A minibinder for a bacterial AIG2-like protein

A proline in a surface loop, flanked by a glycine and a tyrosine, marked the binding site on the target, a bacterial protein with a gamma-glutamylcyclotransferase AIG2-like domain. The binder was a 66-residue design with two helices. All structures were computed, and every statement about binding came from a prediction of interface quality, with nothing measured.

Target sequence: MLRPRPLFAYGTLQPGLAPAAIAALAARLRSAGEGRVRGVLYDLGPYPGVVLDPEAETWVFGTVLAVPDDSLLGELDRYEGPEFHRTETEALLTSGARLRCWIYEFRGNLRGAKIVVSGKWDGPLL

Starting binder sequence: SVYTDEDRREYERIFIDRHALKGEIAEAEANGGVGLEEAEAKWERFQERVERFREAMAEKRRRAAQ

Predicted structure:
């Protein structure tokens, strides 16, 4: 039986960063490591968005989360909404391994959002 | 921290309201589009609220850095 593809989380689904409103959803996703993906991270205010770009000189840092089953992916799709598209990416883990992951890529209107130069989301209130 | 309890409450309310608005849009879609234009207008106003929150928090960070 194939293992479910993990999720690369770069925002509010990461351990310790979930607001109370989504804590129960976030708690169902167990951390399986840390890594990075090629792209640009934007500050959308209460949450970030990534635009993947395999040619970027920049990295977006995040947490690889185990996804226990496909029904949770459906719940995540509903939570993320139409501005975030679930797609595939290759994460480079801090271990050096490369891993194919789901990721929620932002495809909405940036509305003048600023780039998070560090590539790492620490939450809007930290 | 430069953030107040009121800032933290607004942060949490944003996630609650986002979830509710996604529900309103989904309900309108399931009801043949009845009310969809209104729900989408609420979503647009919500996005403006998110932008205002982002700018308010950025301003607080800037003032703290001076």

That proline was target P46. Binder Y11, I14 and F15 met it from the first helix, and V50 and F53 from the second. Nearby, binder Y3, R8 and M57 lay against target L125. Each mutant was compared with the parent sequence, meaning the best design up to that point.

Y11L gave a predicted loss. Binder Y11 had rested against target P46, P124 and L125 and hydrogen bonded to the P46 backbone. The mutant could not be placed reliably, but a shorter leucine probably covered less of this nonpolar patch.

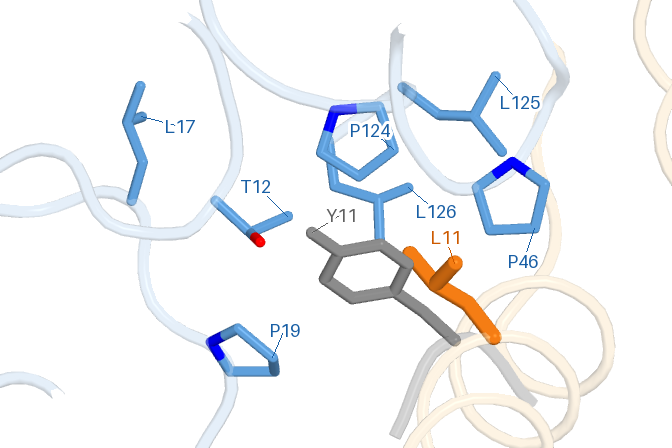
Y11L near target P19, P46, P124 and L125, with the old side chain gray, the new one orange and target residues blue. Here and below, any dashes link polar atoms that lie close in one sampled model; a bond that most other predictions lack is treated as absent in the text.

F15L underperformed in silico. The ring of binder F15 had touched target T12, P19, P46 and Y47. No dependable model emerged for the mutant. Aromatic faces fit well against proline rings, and leucine may have been a poor replacement despite being hydrophobic.

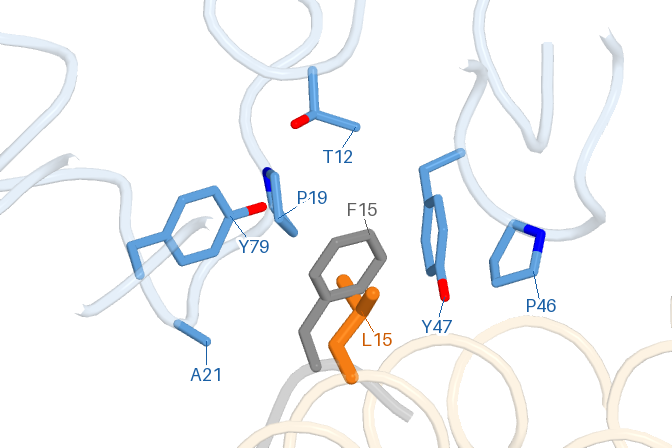
F15L among target T12, P19, P46 and Y47.

R54H was expected to reduce affinity. Binder R54, on the second helix, had lain along target L44 and G45. The mutant's position was uncertain, though a short histidine seemed less able to follow that loop.

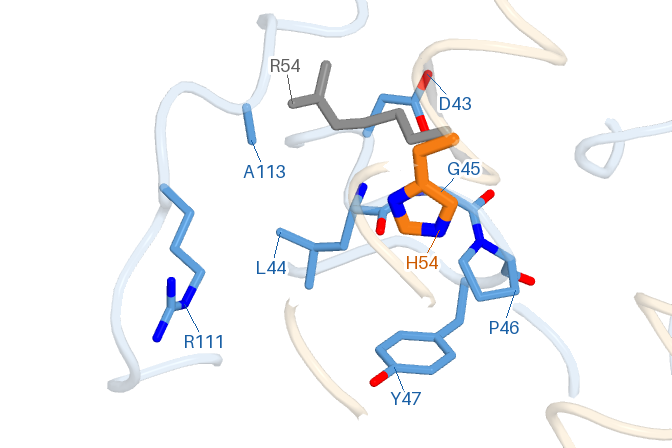
R54H, overlaid on the parent's pose, beside target L44, G45 and R111.

E12R was expected to be a weaker binder, and its binding mode was unresolved. Binder E12 had touched target P19 and hydrogen bonded to the A20 backbone. A carboxylate can accept a bond from a backbone NH, a role that arginine's side chain could not have filled.

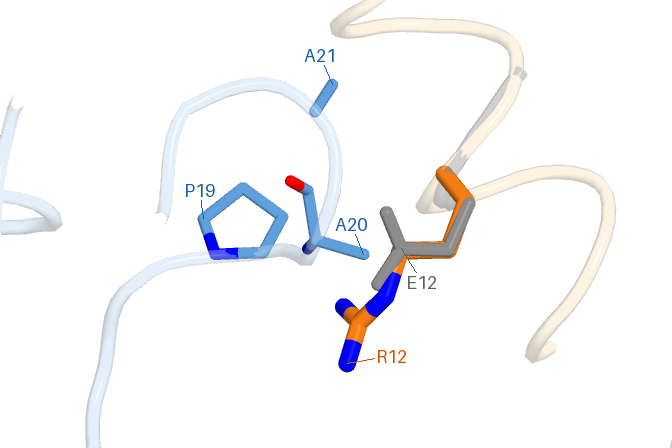
E12R, overlaid on the parent's pose, by target P19, A20 and A21.

Together, E12Q, F15W and R61M produced a predicted loss. They neutralized the partner of target A20, enlarged the ring between target P19 and P46, and removed the charge with which binder R61 had formed a salt bridge to target D43. Without a trustworthy structure or separate mutants, the blame could not be divided.

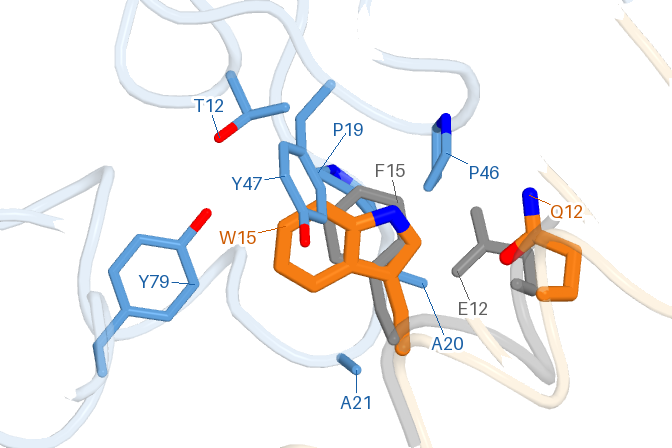
F15W and E12Q near target P19, A20, P46 and Y47.

F15Q also underperformed the parent sequence in silico, with no settled placement. A polar amide presumably made a poor substitute for a ring between the target's prolines.

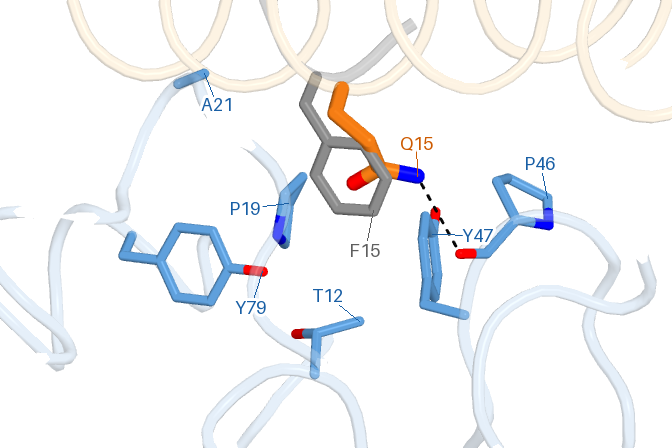
F15Q with target T12, P19, P46 and Y47.

For I16F the result was a predicted loss. Binder I16 had only grazed target A21, and the mutant yielded no reliable complex, so the contacts offered no explanation.

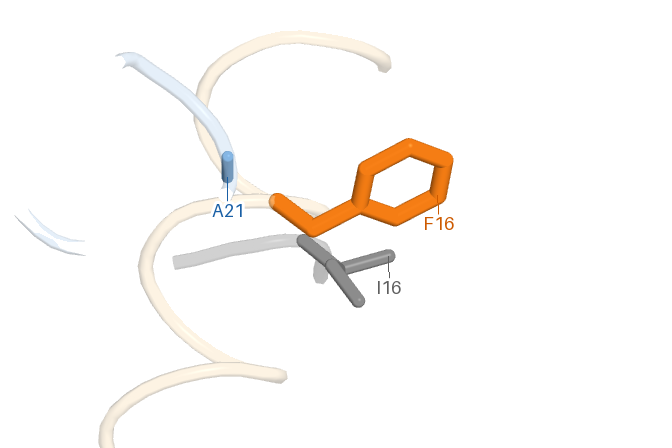
I16F next to target A21.

F15K was expected to reduce affinity. Its geometry was uncertain, but lysine would have brought a charge into the largely nonpolar space that the phenyl ring had filled. Like leucine and glutamine, it lacked a flat aromatic face.

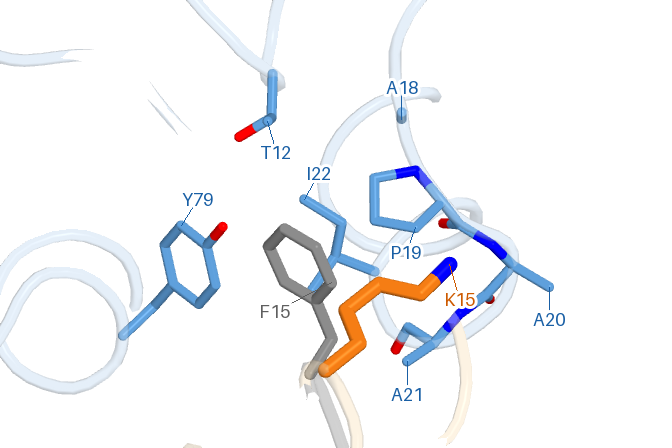
F15K, overlaid on the parent's pose, near target T12, P19 and Y79.

The mutant carrying E44D, E51Y and R61Y was expected to be a weaker binder. Binder E44 and E51 had merely brushed target R111, whereas binder R61 had paired with target D43. Losing that salt bridge was a plausible cost, but no substitution was isolated and the modelled complex was unreliable.

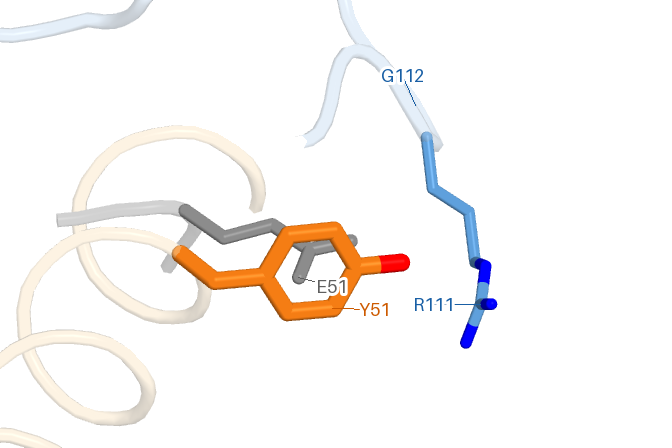
E51Y beside target R111 and G112.

R54L gave a predicted loss and no clear binding mode. Leucine offered a nonpolar surface to target L44 and G45, yet, like histidine, it may have lacked arginine's reach.

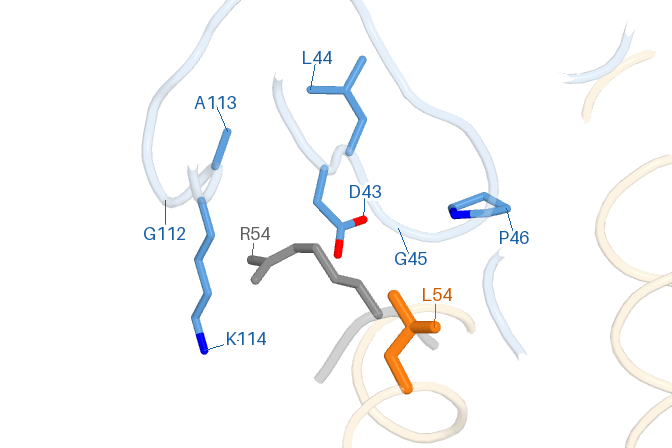
R54L along target L44, G45 and A113.

H19L brought a large predicted gain. Binder H19, on the first helix, had made no consistent contact, whereas leucine settled against target A21 and Y79. Binder K22 also acquired a hydrogen bond to the target G81 backbone. The likely benefit was new hydrophobic contact that extended the interface while leaving its center intact. This mutant became the parent sequence.

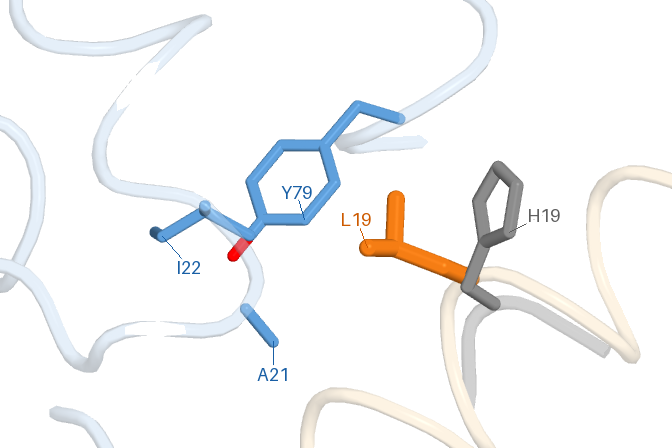
H19L with target A21, I22 and Y79.

On this background, Y11L was expected to be a much weaker binder. Leucine still touched target P46, P124 and L125 but missed P19, which the tyrosine reached in this parent. Binder E12 lost its hold on target P19 and A20, and binder R8 left target L125. New contacts from binder R18 and W43 to target E83 did not compensate. The ring apparently tied the P19 loop into the rest of the interface.

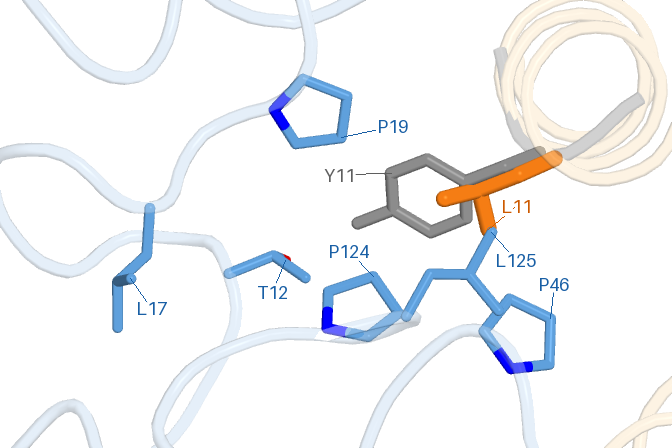
Y11L among target P19, P46, P124 and L125.

Y3I, F53D and R54Y together caused a large predicted loss. In the parent, binder Y3 touched target L125, and binder F53 covered target G45, P46 and L125. Binder R54 ran along target L44, G45 and A113 and hydrogen bonded to the R111 backbone. The mutant had no credible placement. Aspartate against a nonpolar patch was one suspect, although any of the substitutions could have contributed.

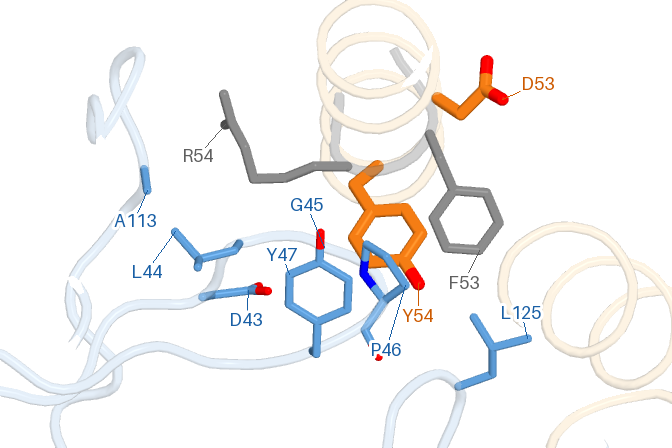
R54Y and F53D, overlaid on the parent's pose, near target L44, G45, P46 and L125.

The combination of R18K, E44D and Q47I outperformed the parent sequence in silico. Binder R18 had touched target Y47 and hydrogen bonded to the backbone of Y79 and E80, while lysine simply leaned on Y79. Binder D44 gave up the salt bridge that E44 had made with target R111 in this parent, and binder K22 lost its bond to target G81. Binder I47 rested against target E83, which glutamine had hardly reached. That closer fit may have helped, but the contacts did not explain the gain well, and no substitution could be credited alone. All three were carried forward.

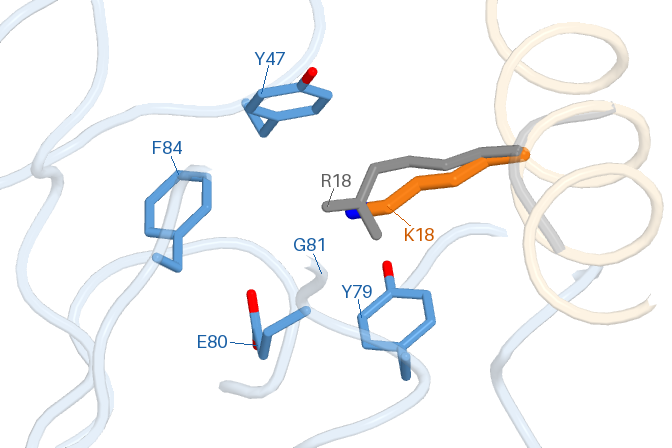
R18K near target Y47, Y79 and E80.

Y11W, L19K and R54K, made together, were expected to reduce affinity sharply, and the mutant's orientation was left in doubt. Tryptophan may have crowded the target prolines around binder position 11. Lysine at binder position 19 put a charge where leucine had met target A21, I22 and Y79, and at position 54 it lacked the guanidinium of the arginine that had bonded to the target R111 backbone. Their separate effects were unknown.

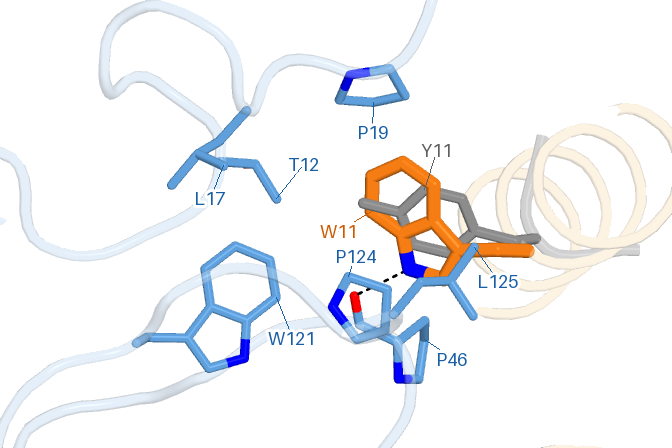
Y11W among target P19, P46, P124 and L125.

Y11L, repeated in the current parent sequence, underperformed by a wide margin in silico. Leucine again missed target P19, and binder E12 again let go of target P19 and A20. Binder Y3 lost a hydrogen bond to the target P124 backbone, while binder E51 gained one to target N109. The recurring pattern suggested that the tyrosine supported its neighbors' contacts as well as its own.

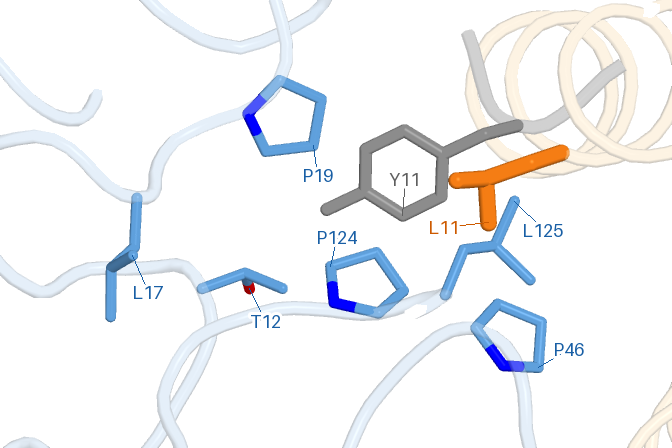
Y11L with target T12, P19, P46 and L125.

K22S was expected to enhance affinity. Binder K22 had leaned on target G81, whereas serine hydrogen bonded to the target R78 backbone. Binder K18 now touched target Y47 and bonded to the backbone of Y79 and E80, as arginine once had. The small side chain may have let the first helix sit more closely against this stretch. The substitution was kept.

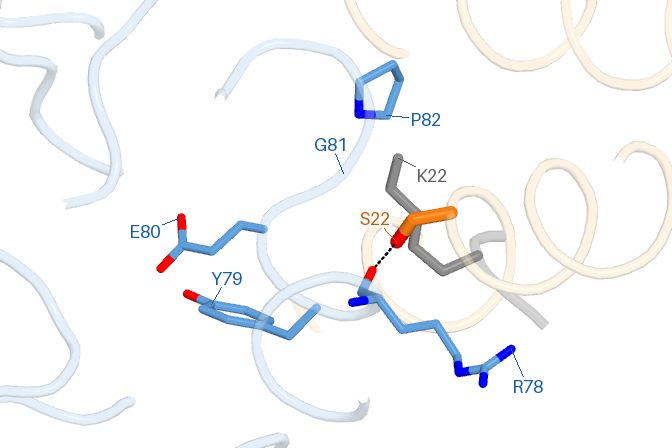
K22S beside target R78, Y79, E80 and G81.

A large predicted loss followed Y11W, F15Q and K18F. Both binder rings at target P19 and P46 were replaced, and phenylalanine could not donate the hydrogen bonds that binder K18 had made to target Y79 and E80. No convincing complex was obtained. F15Q had already been unfavorable alone, but its share here was unknown.

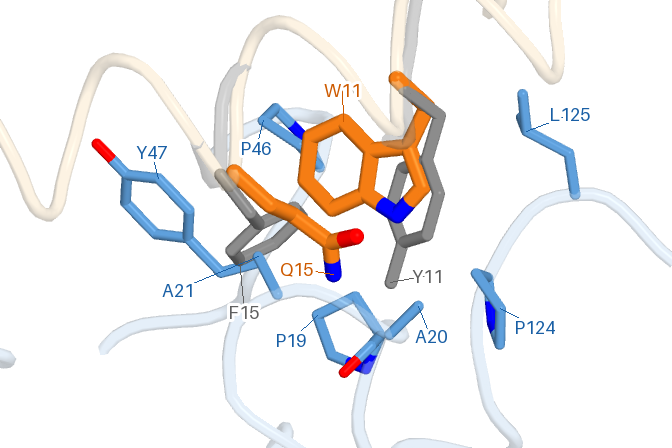
Y11W and F15Q, overlaid on the parent's pose, near target P19, P46, Y47 and L125.

The best design overall carried R18K, H19L, K22S, E44D and Q47I. It was expected to be a much stronger binder than the starting design, and its interface was modelled with confidence.

Final binder sequence: SVYTDEDRREYERIFIDKLALSGEIAEAEANGGVGLEEAEAKWDRFIERVERFREAMAEKRRRAAQ

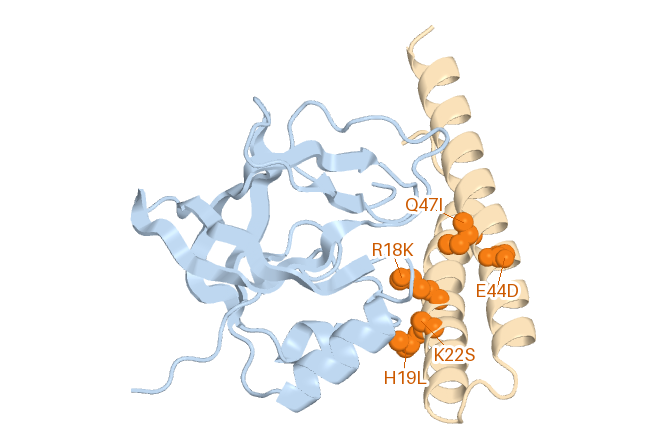
The final complex, with the target pale blue, the binder pale orange and side chains that differ from the start as orange spheres.

The predictions favored aromatic rings against target P19 and P46, specifically tyrosine at binder position 11 and phenylalanine at 15. They disfavored leucine at either position and glutamine or lysine at 15, while tryptophan appeared only in unfavorable combinations. They also favored keeping E12 as an acceptor for the target A20 backbone and the long R54 along target L44 and G45. Binder F53, over target P46 and L125, and R61, paired with target D43, were retained, though never tested alone.

The predicted gains came mainly near target R78 to E83. There the models favored a hydrophobic leucine at binder position 19 against target Y79, and a small serine at 22 bonding to the target backbone. Lysine at 18 and isoleucine at 47 had support only as part of a group. Overall, the predictions favored extending the interface along this edge while avoiding smaller or charged replacements for the rings at its center.